# Designing a nanobody against Immunity protein 70

The target, Immunity protein 70 from Actinomycetes: MSGGREQTVEEALDELRSEFGADDGSFLLQLRIDLTWDRAAFARLAAAMRVVCERYDRREAPDRWLVEGFRSIPSWVAGHTAHPSFPRPEPESYYVASLDRLRDLAACFLHGIK

The starting nanobody: QVQLQESGGGLVQAGGSLRLSCTTSGFPFGVYSISWFRQAPGEEREFVGAIMVLLGITDYADSVKGRFTISRDNAKNTFYLQMNSLKTEDTAVYYCAKRRPGGGFDRAEDYAYWGQGTQVTVSS

Modelled complex:
């Protein structure tokens, strides 16, 4: 109960629109411009991806921005943080687990997409 | 101050090509997304396509897919709309726009900043 109420699909989609559109405070924008892995922003991104993966109504085809966003984000994050000079979050196990989580969430959502 | 300016419109025969430009200022060019919309007389603004710069994703309305391509030149702070195989139905004023925070990608009401527009007329 401590985490408050569960995020709705619509709230998760709003979060993903902000993220994929590179709004201020988004995780991807901070990675790109500030060279910063913001853990709270990552948590919001991952949570929104999970809600969409689990609860998105697949009876209708999702918009292309959503499909391509899920498809692109794991490799984009891995690619932009792969350079040895990027200040990756510590410990390394957290960083590796975070990349794996993005890949798993993308696979989850994309599995049902035709 | 966010500013967008379209150019490159004109008269072209059906089957022809045009390239529109959208020069931008007042926001980090290489990061934020822009979209192209068009408006024919008496109609609402219609989504044409978007480029989500950060992820490198482009998306297009079904009516233009395969014929129109969005690209950019970071050195010139300019986005392009390459329009090939033009049809008379493509006649419209074309706008580039920057979305408001939290907005979607394909609805005009989600866009806060607009250029003045450039007229494209496709003759048969």
């Amino acid at each position: 109960m401590s985490g408050g109420r569960e995020q709705t699909v619509e709230e998760a989609l709003d979060e993903l629109r902000s993220e994929f559109g590179a709004d201020d405070g988004s995780f991807l924008l901070q990675l790109r411009i500030d060279l910063t892995w913001d853990r709270a922003a990552f948590a919001r991104l991952a949570a929104a991806m999970r809600v969409v993966c689990e609860r998105y109504d697949r009876r209708e085809a999702p918009d292309r921005w959503l499909v391509e966003g899920f498809r692109s984000i794991p490799s984009w994050v891995a690619g932009h943080t792969a350079h040895p000079s990027f200040p990756r979050p510590e410990p390394e196990s957290y960083y590796v687990a975070s990349l794996d989580r993005l890949r798993d969430l993308a696979a989850c959502f994309l599995h049902g997409i035709k | 101050q966010v500013q967008l300016q379209e150019s490159g419109g004109g008269l072209v025969q059906a089957g022809g090509s045009l390239r529109l430009s959208c020069t931008t200022s007042g926001f980090p060019f290489g990061v934020y997304s822009i979209s192209w919309f068009r408006q024919a007389p008496g109609e609402e603004r219609e989504f044409v396509g978007a480029i989500m710069v950060l992820l490198g994703i482009t998306d297009y309305a079904d009516s233009v897919k395969g014929r129109f391509t969005i690209s950019r030149d970071n050195a010139k702070n300019t986005f392009y709309l390459q329009m090939n195989s033009l049809k008379t139905e493509d006649t419209a004023v074309y706008y580039c726009a920057k979305r408001r925070p939290g907005g979607g990608f394909d609805r005009a009401e989600d866009y806060a900043y607009w250029g003045q527009g450039t007229q494209v007329t496709v003759s048969s």

The site is mostly helical. Target residues Phe20, Leu28, Trp65 and Trp76 offer nonpolar surface, and a loop carries the acidic Asp23 and Asp24. All three of the nanobody's binding loops, CDR1 to CDR3, reach the target. Numbering runs sequentially along each chain, without an antibody scheme.

All structures and outcomes here are computed predictions, plausible but untested by experiment. Each trial mutates the working design, the best nanobody so far, and is compared with it.

## Trial 1

Q: What does changing Leu55 to Phe in CDR2 do?

A: Predicted affinity is about the same, so Leu55 stays. The ring keeps leucine's contacts with target Phe20, Leu28 and Trp76 and adds Gly69, Ser72 and Ile73. There seems to be room for it, but no reward.

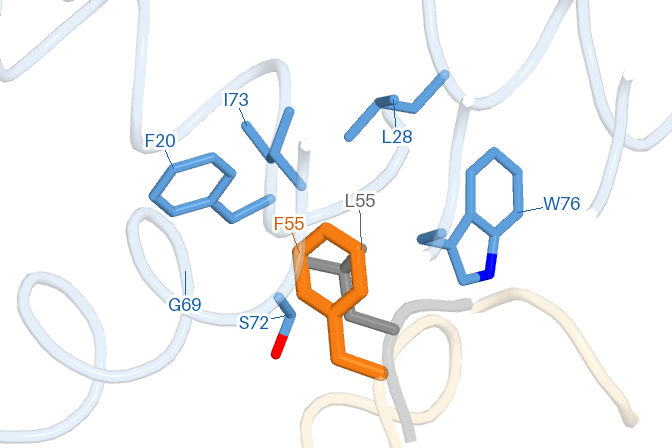
Leu55 to Phe near target Phe20, Leu28 and Trp76, with the old side chain gray, the new one orange and target residues blue. Only one of the repeated predictions is pictured each time, with dashes for its possible hydrogen bonds; the text follows the consensus of the predictions, so the two can differ.

## Trial 2

Q: How do Met52 to Leu in CDR2 and Pro101 to Asn in CDR3 fare together?

A: The pair ranks higher and enters the working design. Position 52 trades target Trp65 for Phe20, and Asn101 rests against target Asp23, which proline only grazed. Nanobody Ser33 gains a hydrogen bond to the target's Gly21 backbone, though other contacts lapse. Neither mutation can be credited alone.

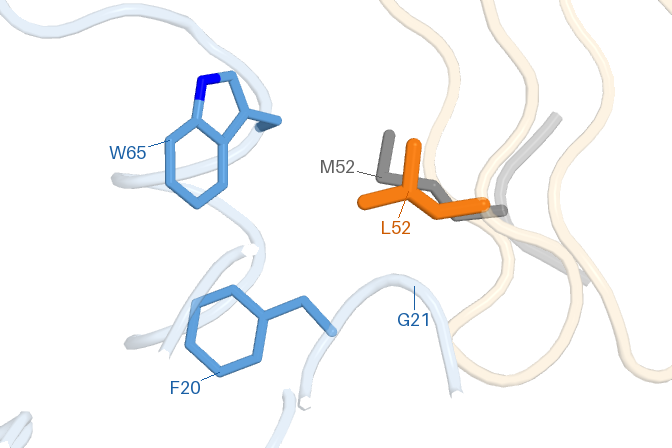
Met52 to Leu, with target Phe20, Gly21 and Trp65.

## Trial 3

Q: What about Leu54 to Ile in CDR2, with Asn101 to Asp?

A: The ranking hardly moves, and neither is kept. Isoleucine preserves leucine's contacts with target Ala22, Leu28, Arg32 and Trp76. Asp101 hydrogen-bonds to the target's Asp24 backbone but brings negative charge near that acidic loop, effects that may cancel.

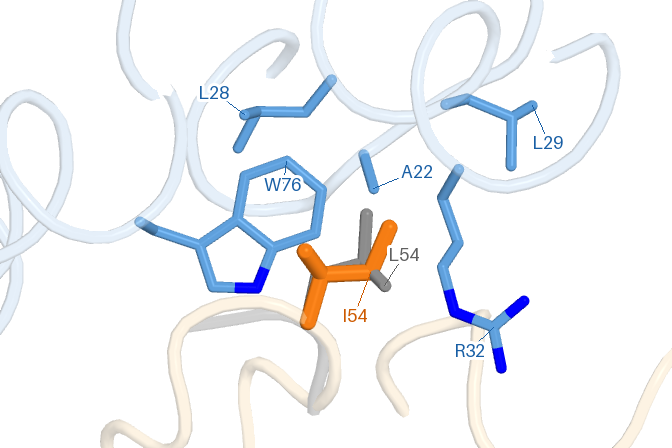
Leu54 to Ile, with target Ala22, Leu28, Arg32 and Trp76.

## Trial 4

Q: What follows from Ile57 to His in CDR2?

A: It is predicted to weaken binding, so Ile57 stays. Both residues lie against target Glu68. Elsewhere, nanobody Ser33 loses its hydrogen bond while Val31 regains target Leu29. The local contacts offer no clear explanation.

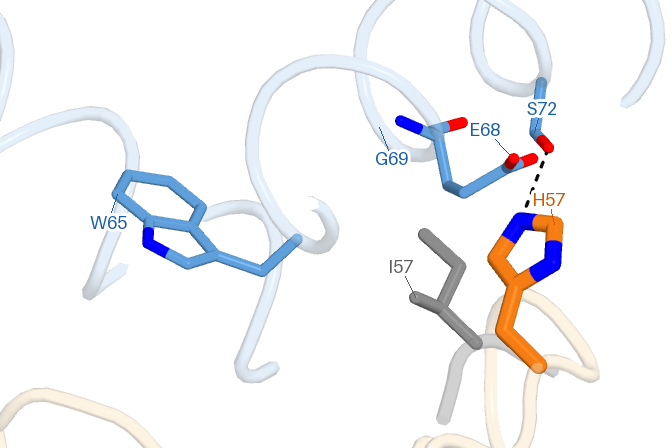
Ile57 to His, with target Trp65, Glu68 and Ser72.

## Trial 5

Q: How does Thr58 to Gln in CDR2 fare?

A: It ranks about level, and Thr58 remains. Either residue hydrogen-bonds to target Arg64 through its own backbone, which probably explains why the swap matters little.

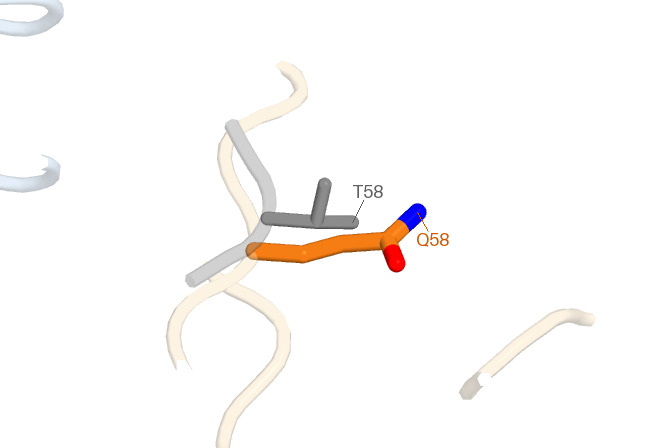
Thr58 to Gln, with no target residue near enough to draw.

## Trial 6

Q: What happens with Leu54 to Val plus Gly103 to Glu in CDR3?

A: Predicted affinity is far lower, and both are discarded. The shorter valine loses target Arg32, although nanobody Val31 now meets it. Glu103, like glycine, only brushes target Arg17. Poorer packing or lost loop flexibility could be responsible.

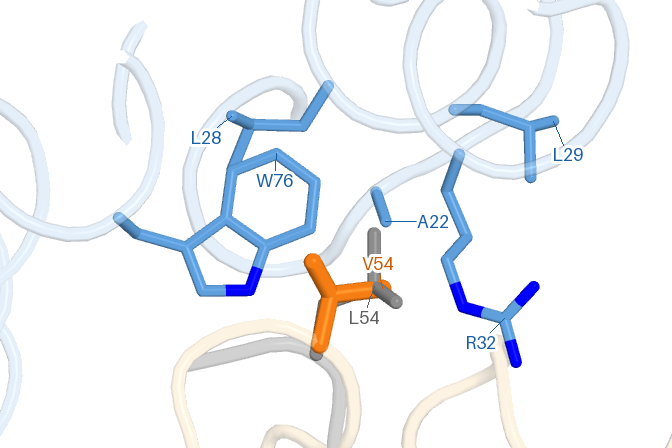
Leu54 to Val, with target Leu28, Arg32 and Trp76.

## Trial 7

Q: What does Ser33 to Lys in CDR1 do?

A: By the model, this nanobody is less likely to bind, so Ser33 stays. Lysine contacts target Gly21 without serine's hydrogen bond and forms a salt bridge with target Asp23. However, nanobody Tyr32 and Leu54 lose their hydrogen bonds to target Asp24 and Trp76, respectively. Fitting the long side chain may unsettle the interface.

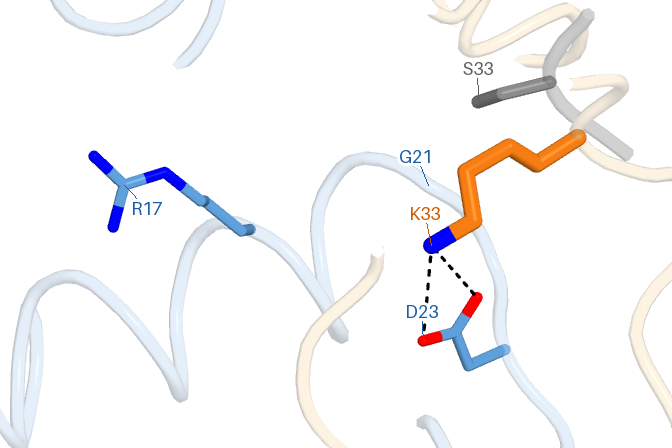
Ser33 to Lys, with target Arg17, Gly21 and Asp23.

## Trial 8

Q: And Leu52 to Gln, together with Asn101 to Pro?

A: The pair ranks far lower and is dropped. Glutamine replaces packing against target Phe20 with a hydrogen bond to its backbone, proline scarcely reaches target Asp23, and nanobody Ser33 loses its hydrogen bond. The starting design also had Pro101 and trailed by less, suggesting that glutamine suits this aromatic patch poorly.

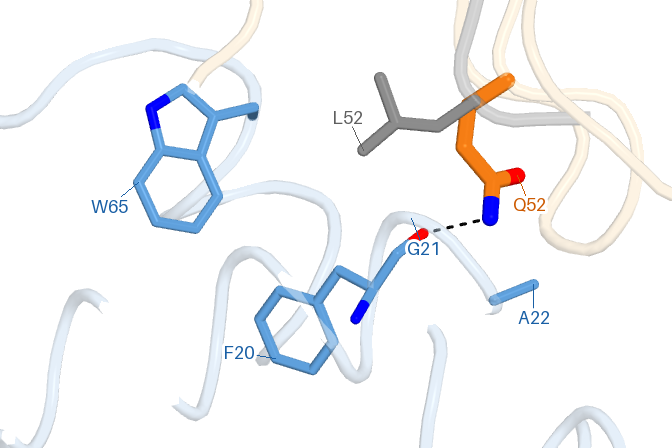
Leu52 to Gln, with target Phe20, Gly21 and Trp65.

## Trial 9

Q: What is the effect of Leu54 to Gly?

A: It is predicted to weaken binding greatly, so Leu54 stays. Leucine fits among target Ala22, Leu28, Arg32 and Trp76. With glycine, the model cannot place the nanobody reliably, so the new contacts are unknown. The leucine probably serves as an anchor.

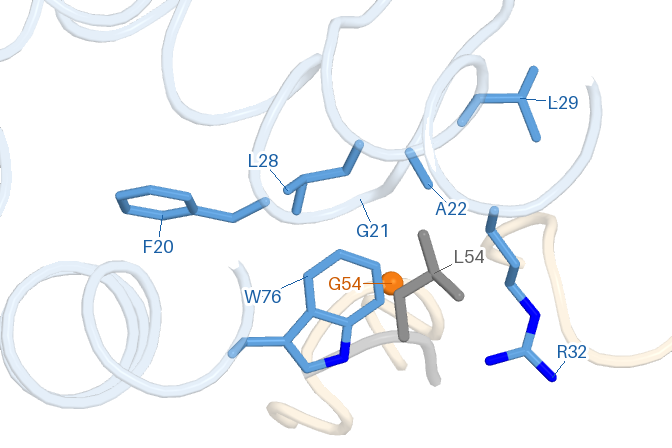
Leu54 to Gly, with target Ala22, Leu28, Arg32 and Trp76.

## Trial 10

Q: What comes of Phe29 to Ser in CDR1?

A: Predicted affinity is higher, and Ser29 joins the working design. Phenylalanine had no stable target contact, and serine only skims target Asp24, Leu29 and Ile33. Nanobody Tyr32 takes over target Ile33 from nanobody Val31, and Leu54 reaches target Leu29, while the nanobody's Tyr32 and Ser33 lose hydrogen bonds. The benefit may be indirect, through a resettling of CDR1.

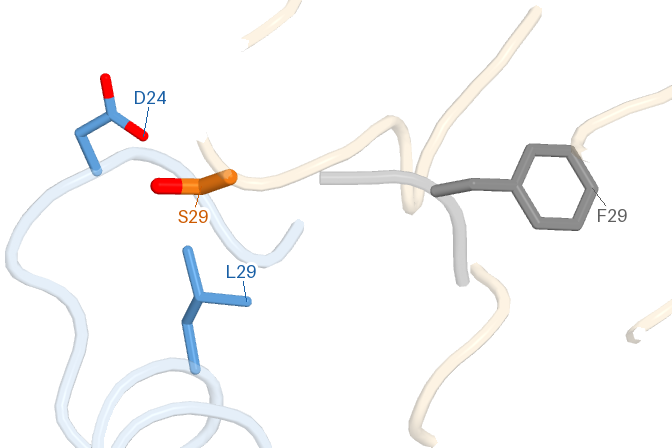
Phe29 to Ser near target Asp24 and Leu29, with the old binder laid onto the new pose.

## Trial 11

Q: How does Leu55 to Phe fare alongside Asn101 to Pro?

A: This combination ranks lower and is set aside. Phe55 adds target Gly69 and Ile73, but Pro101 largely gives up target Asp23, and nanobody Leu54 loses target Leu29. Since Phe55 alone was neutral, proline is the likelier cause, although that trial used an earlier design.

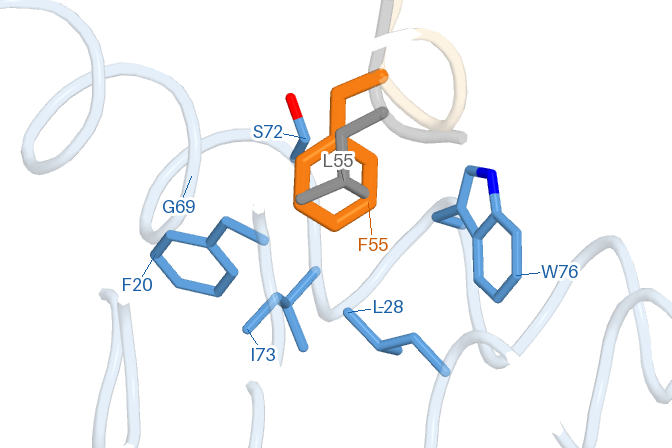
Leu55 to Phe, with target Phe20, Gly69, Ile73 and Trp76.

## Trial 12

Q: What do Ser33 to Tyr and Ile57 to Val do together?

A: They make the nanobody much less likely to bind, by the model, and neither is kept. Serine sat against target Gly21, which tyrosine hardly meets. Valine retains target Glu68, while nanobody Leu54 loses target Leu29. Bulk at position 33 may be the problem, as with lysine, but valine could contribute.

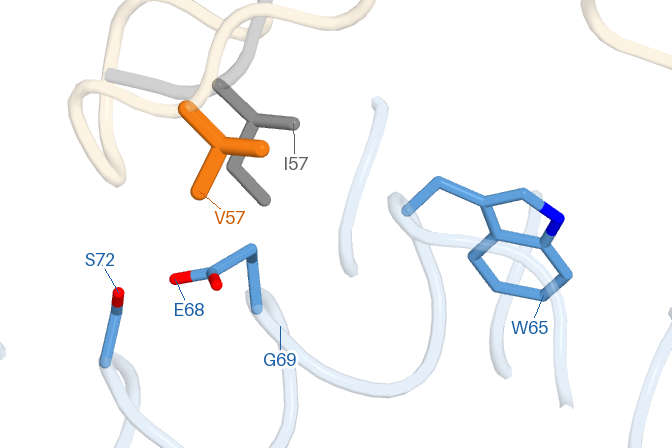
Ile57 to Val, with target Trp65, Glu68 and Ser72.

## Trial 13

Q: What about Asn101 to Gln?

A: Predicted binding is essentially unchanged, so Asn101 remains. Glutamine keeps the contact with target Asp23 and adds a hydrogen bond to the target's Asp24 backbone. Either neutral amide seems to suit this acidic loop.

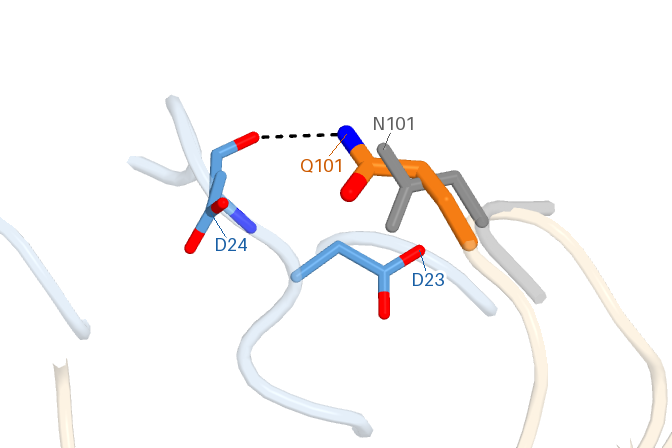
Asn101 to Gln, with target Asp23 and Asp24.

## Trial 14

Q: What follows from Gly104 to Arg in CDR3?

A: It is predicted to strengthen binding and is carried forward. Arginine lies against target Arg17, which glycine only grazed, although nanobody Leu54 loses target Leu29. Arginines can pack together through their long chains and flat ends, which may outweigh their charge repulsion here.

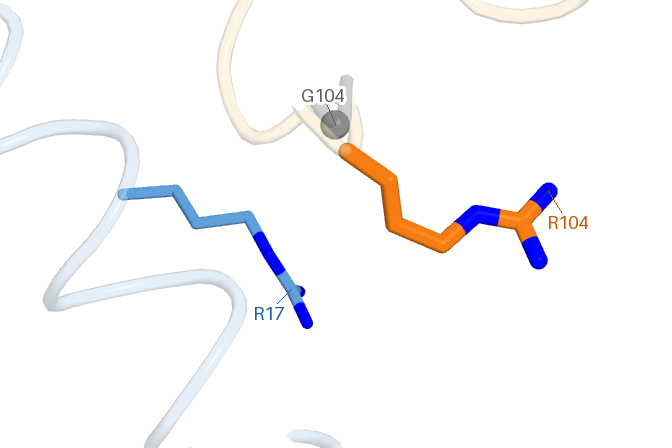
Gly104 to Arg, with target Arg17.

## Trial 15

Q: How does Phe105 to Gln in CDR3 fare?

A: Predicted affinity is lower, so Phe105 stays. Glutamine keeps target Trp65 but loses target Arg17, whose charge now sits close to nanobody Arg104. Nanobody Asp59 also loses packing against target Arg64, and Gly102 its hydrogen bond to target Asp23. The ring may help organize CDR3.

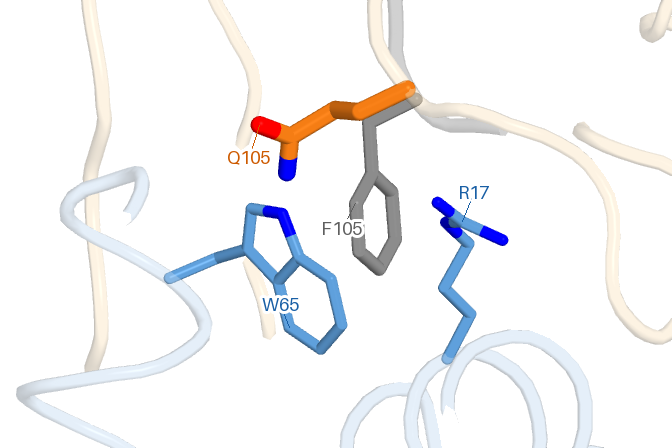
Phe105 to Gln, with target Arg17 and Trp65.

## Trial 16

Q: What does Ser29 to Arg do?

A: The two designs rank about equally, and Ser29 is retained. Arginine turns a glancing approach into salt bridges with target Asp24 and Asp34. The cost of shedding water and immobilizing a flexible side chain may offset them.

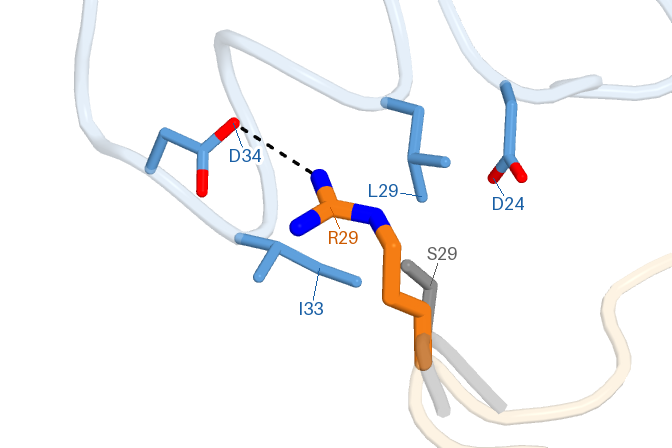
Ser29 to Arg, with target Asp24, Leu29 and Asp34.

## Trial 17

Q: What happens with Leu52 to Ile and Arg104 to Gly?

A: Together they are predicted to weaken binding sharply, and both are rejected. Packing fades between position 52 and target Phe20, and between position 104 and target Arg17. Nanobody Gly102 loses its hydrogen bond to target Ser18. The drop exceeds the earlier gain from Arg104, suggesting that isoleucine's branching also fits poorly.

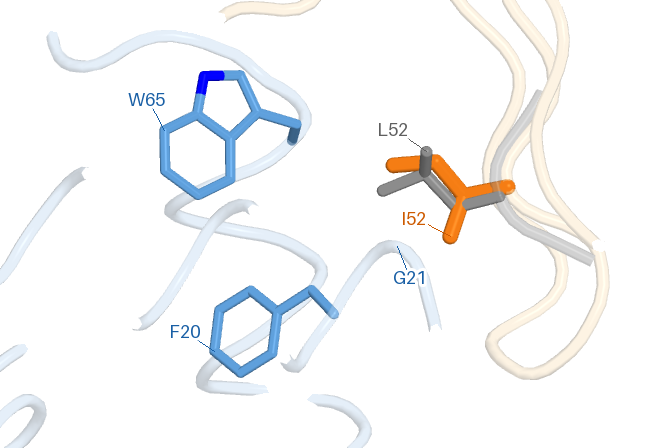
Leu52 to Ile, with target Phe20, Gly21 and Trp65.

## The final design

The best design, from trial 14, combines Phe29 to Ser, Met52 to Leu, Pro101 to Asn and Gly104 to Arg. It ranks far higher than the start, and its interface is predicted with confidence.

Its sequence: QVQLQESGGGLVQAGGSLRLSCTTSGFPSGVYSISWFRQAPGEEREFVGAILVLLGITDYADSVKGRFTISRDNAKNTFYLQMNSLKTEDTAVYYCAKRRNGGRFDRAEDYAYWGQGTQVTVSS

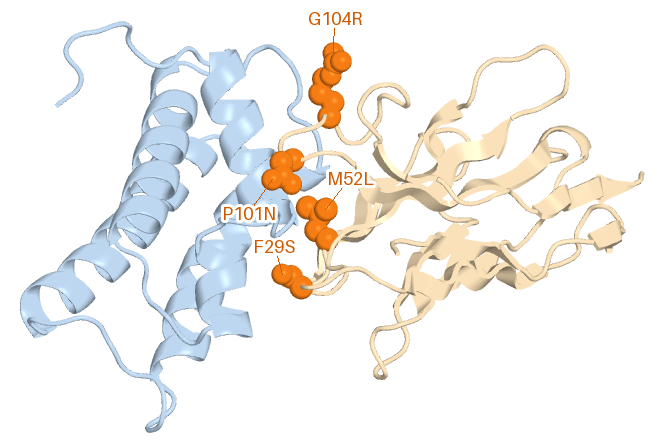
The final complex, with the target pale blue, the nanobody pale orange and side chains that differ from the start as orange spheres.

## What this target wants

The predictions favor a nonpolar CDR2: Leu52 against target Phe20, Leu54 and Leu55 against target Leu28 and Trp76, and Ile57 beside target Glu68. Isoleucine appears tolerable at 54, as does phenylalanine at 55.

In CDR3, they favor a neutral amide at 101 beside target Asp23, which also forms a salt bridge with nanobody Arg99. Arg104 and an aromatic Phe105 cover target Arg17, with the ring also meeting target Trp65. In CDR1, serine suits 33, serine or arginine suits 29, and Tyr32 rests on target Ala22, Leu29 and Ile33.

The model disfavors shrinking 54, enlarging 33, histidine at 57 and glutamine at 105. Paired mutations also argue against glutamine or isoleucine at 52 and proline at 101. Overall, the predictions favor preserving close packing over adding salt bridges or hydrogen bonds.